Researcher: The target is the Cys-tRNA(Pro)/Cys-tRNA(Cys) deacylase YbaK: MKKLPAHDFLDKHGIPYEVKTFSAETEKGAANVAAALGFRERQMIKTLIFETGEGEQLLVMVGADQHIKSGKLKKAAGSRNIKMASPEKVLEVTGYRIGSIPPFCWQPEGFRTIIEASLLEEEILGVGAGEWGNEILINPEQLVKASKAVPFDIVQPAE

The starting minibinder is: MPEYERKYSKNPTGRQLRHLFARLLVAALARGIGKETEEERFYAEVLKKHGLYDSVLELAALLRQ

Here is the predicted structure of the unmutated complex.
Amino acid sequence: MKKLPAHDFLDKHGIPYEVKTFSAETEKGAANVAAALGFRERQMIKTLIFETGEGEQLLVMVGADQHIKSGKLKKAAGSRNIKMASPEKVLEVTGYRIGSIPPFCWQPEGFRTIIEASLLEEEILGVGAGEWGNEILINPEQLVKASKAVPFDIVQPAE
Amino acid sequence: MPEYERKYSKNPTGRQLRHLFARLLVAALARGIGKETEEERFYAEVLKKHGLYDSVLELAALLRQ
């Protein structure tokens, strides 16, 4: 298996995970990854970078079928102004391209990471490994440990 | 008997246990350990019975630093 920095990070910290691969021809999007790997959309994570009006970047994790409610995210972030970071800013801040960002292994000290609290109810979650076509499967508790993500209720209610 | 005791007192499913885990972790981060409501104290006892409460404490401690 080709080891990516995200894999090395988890190995170094003794954090259990599984590796899944999918065709690099798969159309971008966490929902498409879920379909390709045979998981529910809730289980494949959108790893999103936001920027506050104060200039702070945050990593936010929600399920592929979930939608961030902006007011809840603003409260969790402690900022009245928040927007998605541009693709250029994402690459600059994380070193990864949108769609492939692992939620761990690259964050500088003090970088804030948020996870939608309902994701902790899943048995297994899938996150990007840093290269398209590669998914890391990890249970929510280990994902929180690896990413230091703080859980908040940040999504619109389910339909 | 409170609804939450009826709902979670007998043979909770894995999904139910994960739900209680998530709620207690969020509560611990928001208010701190030792400031649990009566309902949250009951959830803690359920998680202790199933060997999951120490994980709540570990993650809460990790994330508060």

Modeller: Every structure and binding outcome here comes from computational prediction, not from measurement.

Researcher: Round 1 changes the binder's L to F at position 59. I need something at least as good as the start. Does it clear that bar?

Modeller: No, it is predicted to fall far short. L59, on the binder's helix 4, rests against target E141, V144 and K145. With phenylalanine there is no reliable bound structure, perhaps because the rigid ring fits poorly there. The start remains the template, the best design so far.

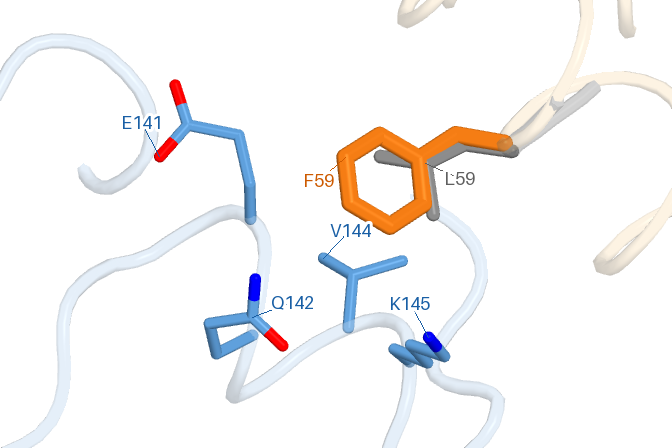
L to F at position 59 is overlaid on the template's pose, with the old side chain gray, the new one orange, and target E141, Q142, V144 and K145 blue. These views use one predicted model apiece and draw its polar contacts as dashes; the text goes by what most predictions agree on, which may be fewer bonds.

Researcher: Round 2 pairs H to R at position 19 with L to F at position 59. Is that affinity-enhancing, reducing or neutral?

Modeller: Strongly affinity-reducing, by prediction. Binder H19, on helix 2, hydrogen-bonds to target E121, but the variant has no dependable placement. Since F59 is very damaging alone, this says little about arginine.

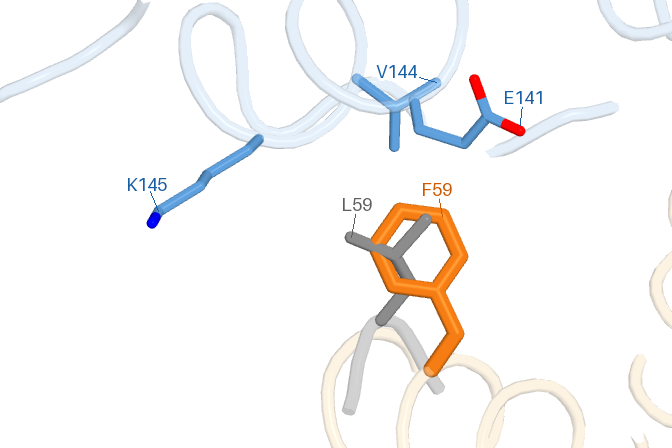
L to F at position 59 is shown with target E141, V144 and K145.

Researcher: Round 3 makes E to I at position 58 and L to K at position 63. Is it a stronger binder than the template?

Modeller: No, it is predicted to be far weaker. On helix 4, binder E58 forms a salt bridge with target K145, and L63 nestles against target V144, K148, A149 and V150. The variant's placement is uncertain. Removing the acid could hurt, as could putting a charge on a largely nonpolar patch.

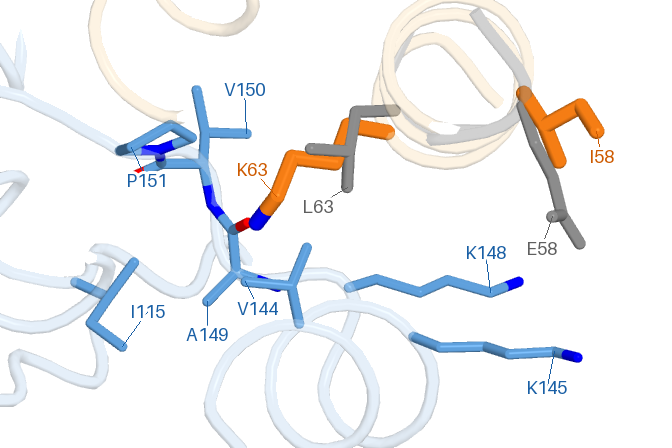
E to I at position 58 and L to K at position 63 are overlaid on the template's pose, near target V144, K145, K148 and V150.

Researcher: Round 4 has H to Y at position 19 and R to K at position 64. Does it retain less affinity?

Modeller: Yes, much less is predicted, and no clear binding arrangement emerges. Binder R64 has no steady target contact, so I suspect the loss of histidine's hydrogen bond to target E121, though neither mutation is isolated.

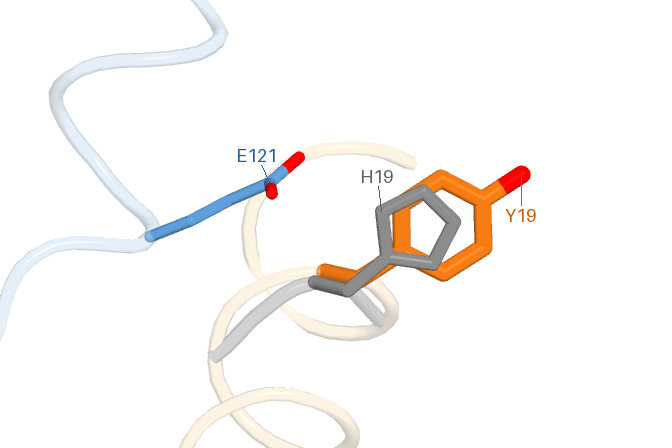
H to Y at position 19 is overlaid on the template's pose beside target E121.

Researcher: Round 5 changes L to F at positions 29 and 63. What's the effect on binding?

Modeller: Negative, in the prediction. Binder L29 lies against target P151, and binder L63 covers the neighbouring patch. The variant cannot be placed reliably. Both side chains stay hydrophobic, suggesting that size or shape matters too.

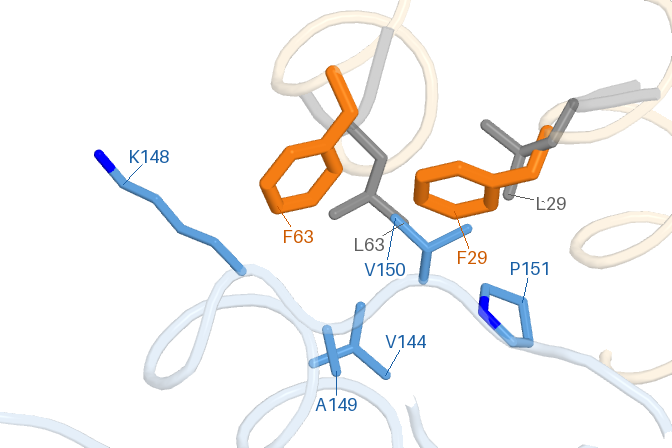
L to F at positions 29 and 63 is shown with target V144 and K148 through P151.

Researcher: Any binding benefit from round 6, A to F at position 28?

Modeller: None, it is a large predicted liability. Binder A28 sits on helix 2 without steadily touching the target, yet the variant has no trustworthy pose. The contacts don't explain this.

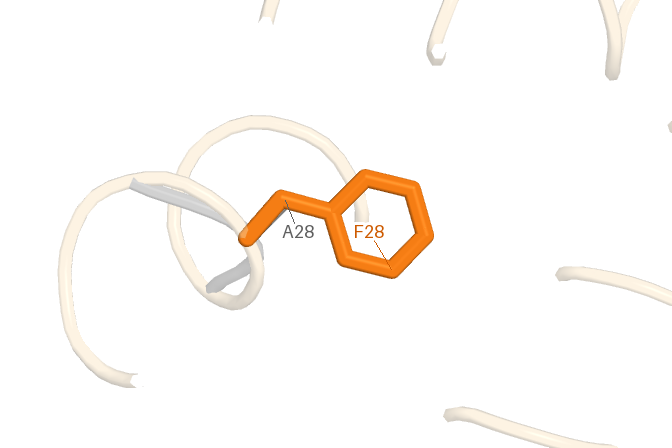
A to F at position 28 is overlaid on the template's pose, with no target residue close enough to draw.

Researcher: Round 7 combines F to I at position 21 and L to Y at position 62. Does it at least match the template?

Modeller: No, its predicted binding falls well below, with no settled placement. In the template, binder F21 leans on target E141 and binder L62 on target K145. Losing the flat ring on helix 2 or adding one on helix 4 could be responsible.

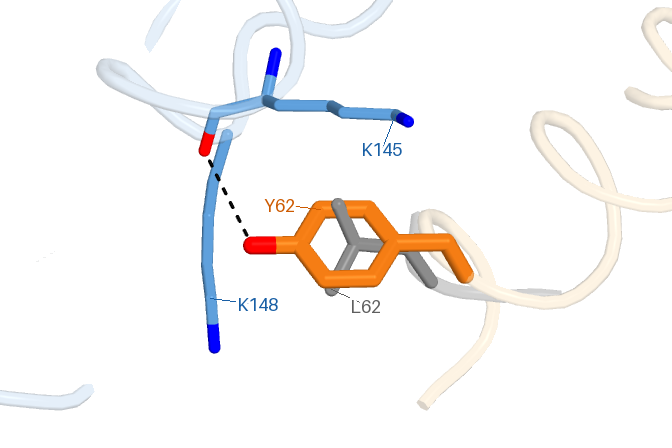
L to Y at position 62 is shown with target K145 and K148.

Researcher: How would you categorise round 8, L to E at position 62?

Modeller: As sharply reducing predicted affinity. Glutamate could in principle pair with target K145, but no convincing complex emerges. Lysine has a long hydrocarbon stem, and covering it with a nonpolar side chain may matter more here than matching its charge.

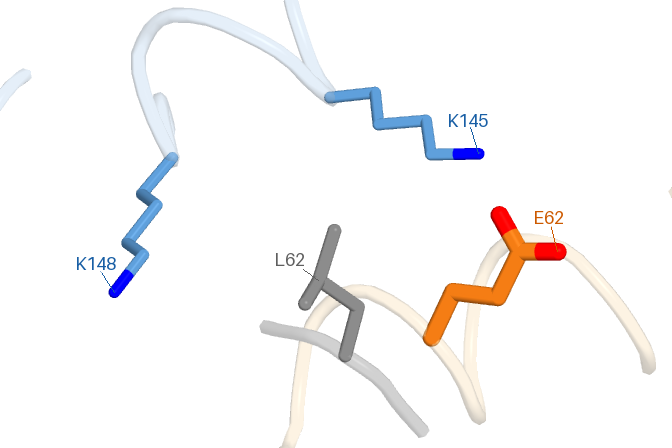
L to E at position 62 is shown with target K145 and K148.

Researcher: Round 9 makes L to W at position 62. Is that a stronger binder?

Modeller: No, it is predicted to be about equivalent. Tryptophan keeps the contact with target K145, hydrogen-bonds to its backbone and reaches target K148. Meanwhile, binder E58 loses its salt bridge to that same K145, so gains and losses may cancel. The template keeps leucine.

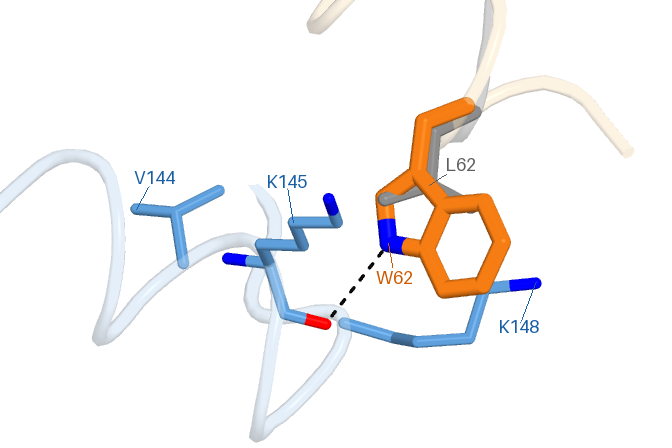
L to W at position 62 is shown with target V144, K145 and K148.

Researcher: Does round 10, F to Y at position 21, retain less affinity?

Modeller: No, it is expected to retain about the same. Tyrosine lies against target E141 as phenylalanine does, so the shared ring appears sufficient and the hydroxyl adds nothing evident. The template keeps F21.

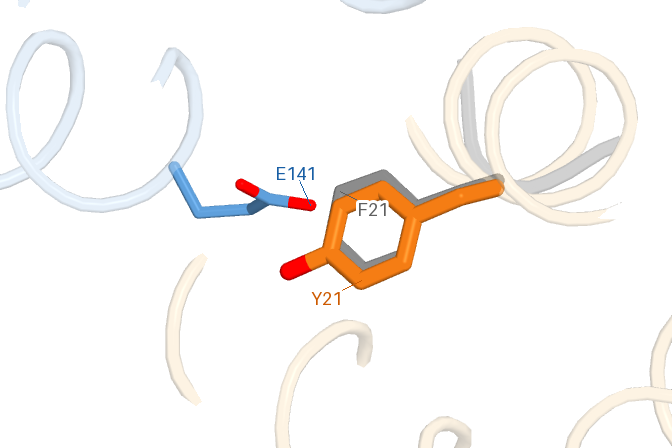
F to Y at position 21 is shown with target E141.

Researcher: Round 11 is L to F at position 63 alone. Its effect, briefly?

Modeller: Strongly negative, as modelled. Leucine's fit against target V144 and K148 through V150 gives way to an uncertain pose. This mutation needs no change at binder position 29 to do harm, probably because the patch accommodates a ring poorly.

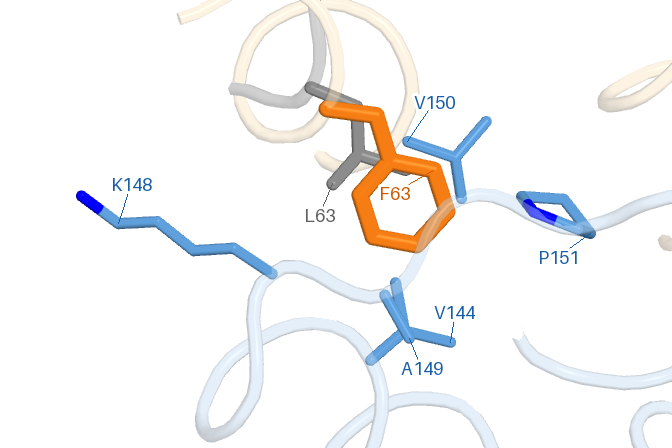
L to F at position 63 is overlaid on the template's pose near target V144 and K148 through P151.

Researcher: Round 12 brings H to R at position 19 and A to V at position 60. Any binding benefit?

Modeller: Yes, a predicted benefit. Binder R19 stays against target E121 and replaces histidine's hydrogen bond with a salt bridge. Binder position 60 has no steady target contact before or after, and L63 loses touch with target A149. Arginine's dependable positive charge is a plausible cause, although valine could contribute indirectly. Both mutations enter the template.

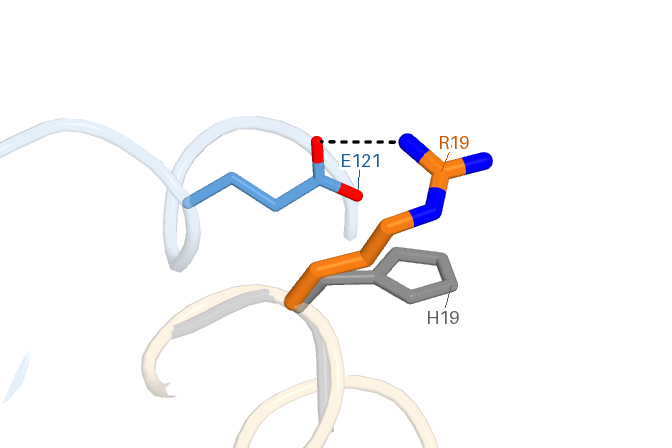
H to R at position 19 is shown with target E121.

Researcher: Round 13 makes L to Y at position 25 and S to K at position 55. Is it at least as good as this template?

Modeller: No, it is predicted to miss by a wide margin. Binder L25 sits against target P151, while binder S55 only grazes target E141. The variant has no reliable pose to show lysine pairing with that acid. Tyrosine may crowd the proline, but either mutation could be at fault.

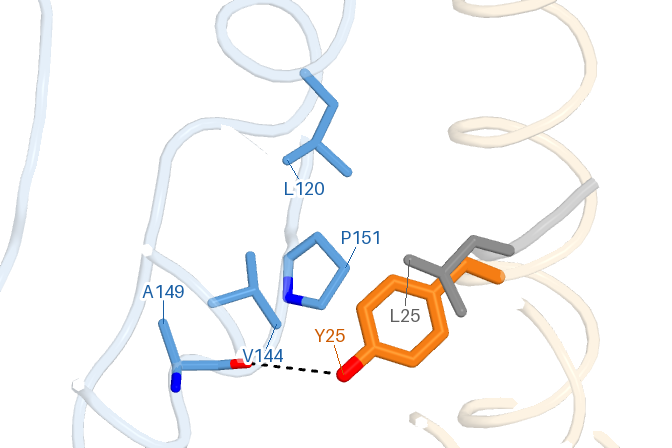
L to Y at position 25 is shown with target L120, V144, A149 and P151.

Researcher: Round 14 joins A to F at position 28 with R to K at position 64. Enhancing, reducing or neutral?

Modeller: Affinity-enhancing, by prediction. Neither position steadily touches the target before or after. Elsewhere, binder L62 gains target K148 and binder L59 loses target V144, which offers no clear explanation. F28 alone fares very badly in round 6, so its effect seems to depend on K64 or the updated template. Both mutations are carried forward.

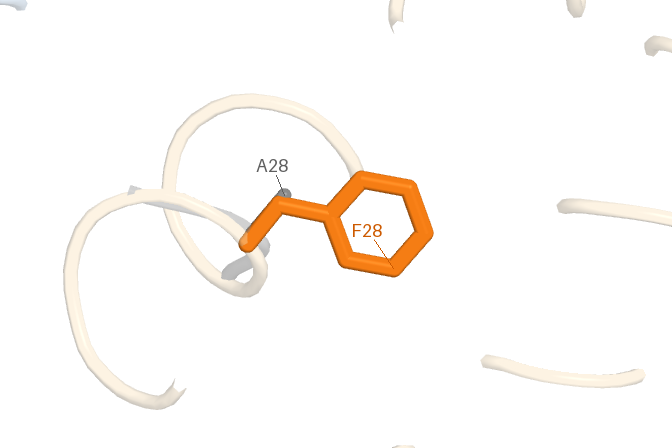
A to F at position 28 is shown, with no target residue near enough to draw.

Researcher: Round 15 has A to I at position 22 and L to Y at position 63. Does it bind more strongly?

Modeller: No, far more weakly in the prediction, and its placement is unresolved. The binder's small A22 meets target L120, where isoleucine may lack room. Tyrosine puts a ring on the target's V144 and V150 patch, echoing round 11, though the two effects cannot be separated.

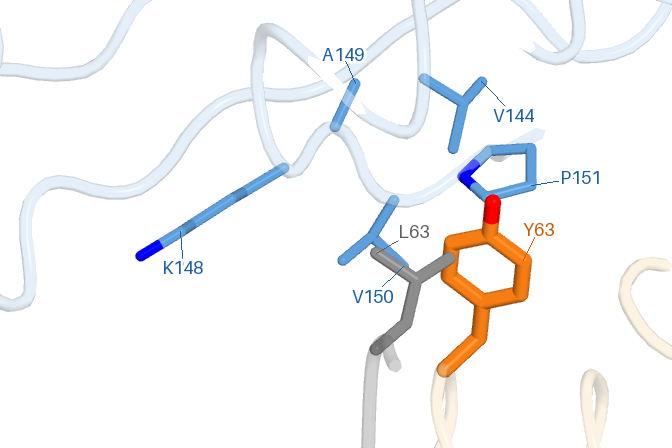
L to Y at position 63 is shown with target V144 and K148 through P151.

Researcher: Round 16 makes R to D at position 15 and L to E at position 62. Does it hold less affinity than the template?

Modeller: Yes, far less as computed, without a credible bound arrangement. Binder R15, on helix 2, lies near the like charges of target R40 and R42 but forms a salt bridge with target E122. Aspartate might ease that repulsion while sacrificing the bridge. Binder E62 is harmful alone in round 8, so aspartate's share is unknown.

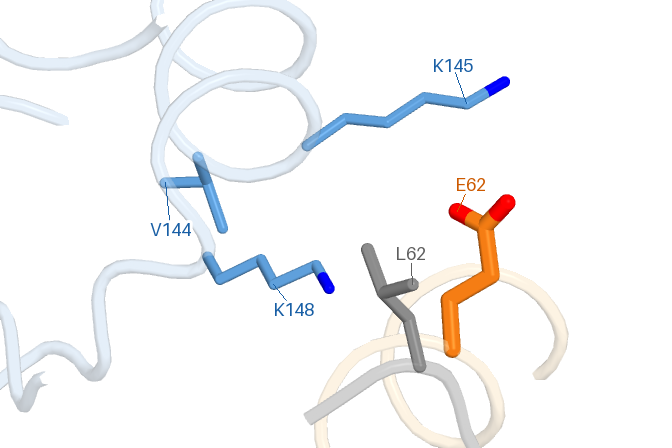
L to E at position 62 is shown with target V144, K145 and K148.

Researcher: Round 17 is L to R at position 52. Its effect?

Modeller: Positive, as predicted. Binder L52, on helix 4, has no steady target contact, whereas the long, charged arginine forms a salt bridge with target E141. Binder L59 also regains target V144, while binder L62 lets go of target K148. The added charge pair probably explains the gain, and R52 joins the template.

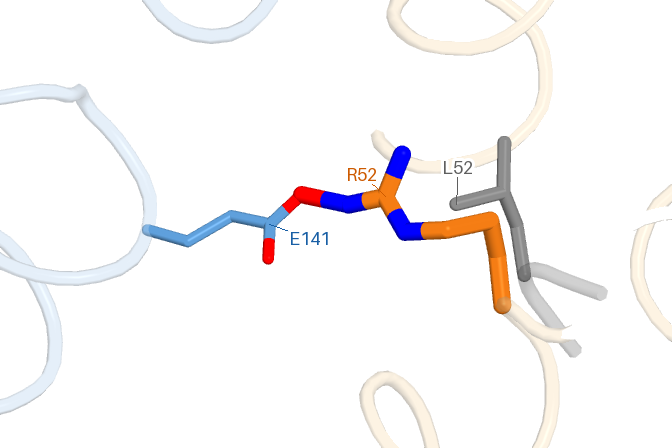
L to R at position 52 is shown with target E141.

Researcher: Any binding benefit from round 18, V to I at position 46?

Modeller: Neither benefit nor harm is predicted. This position on the binder's helix 3 makes no lasting target contact with either side chain, and the two are chemically similar. The template keeps valine.

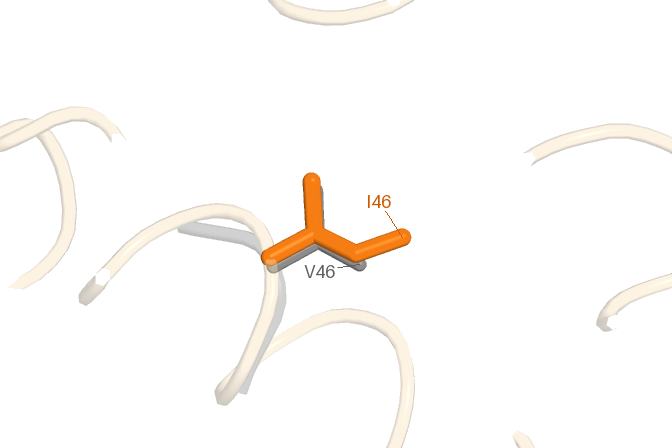
V to I at position 46 is shown, with no target residue close enough to draw.

Researcher: Round 19 combines R to T at position 19 and L to V at position 25. Does it meet the template's standard?

Modeller: No, its predicted binding falls far short. Binder T19 still touches target E121 but cannot form the salt bridge, and binder V25 only brushes target P151. Both shorter side chains give something up, so either or both may account for the drop. Neither is kept.

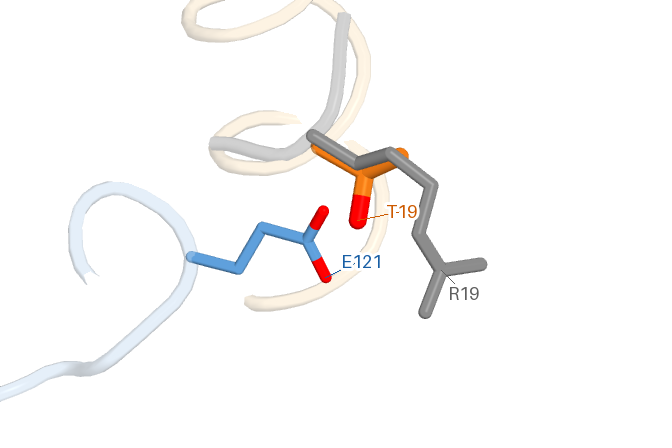
R to T at position 19 is shown with target E121.

Researcher: Which design is best overall?

Modeller: The one from round 17, with a confidently modelled interface and far better predicted binding than the start. It carries H to R at position 19, A to F at position 28, L to R at position 52, A to V at position 60 and R to K at position 64.

Its sequence is: MPEYERKYSKNPTGRQLRRLFARLLVAFLARGIGKETEEERFYAEVLKKHGRYDSVLELVALLKQ

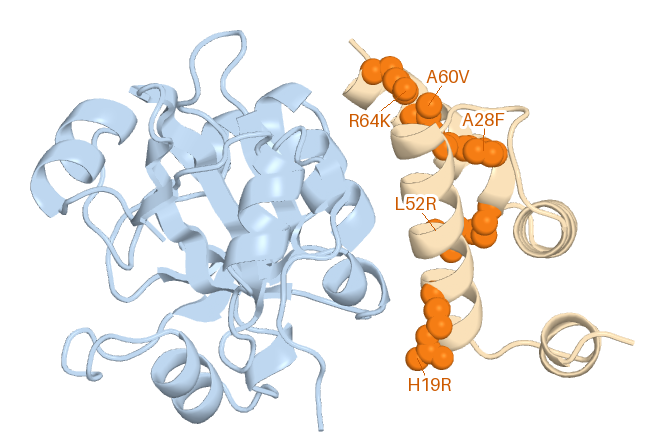
The whole final complex shows the target in pale blue and the binder in pale orange, with side chains that differ from the start as orange spheres.

Researcher: What does this target want from a binder?

Modeller: The predictions favor positive side chains facing its glutamates. On helix 2, binder R15 forms salt bridges with target E121 and E122, binder R18 hydrogen-bonds to their backbone, and binder R19 pairs with target E121. On helix 4, binder R52 pairs with target E141, the only gain traced to a single mutation.

They also favor closely fitted nonpolar contacts: a small A22 against target L120, leucines 25, 26's valine and 29 grouped around target P151, and leucines 59 and 63 on the target stretch from V144 to V150. Binder position 21 accepts phenylalanine or tyrosine, and position 62 leucine or tryptophan.

In the binder, they argue against phenylalanine at 59 or 63 and glutamate at 62, despite the nearby target lysines. Paired mutations suggest, less firmly, avoiding lysine or tyrosine at 63, a larger residue at 22, resizing L25, or losing the charge at 19. Binder F28, V60 and K64 have no steady target contact and are supported only in combination, so they may not transfer to another design.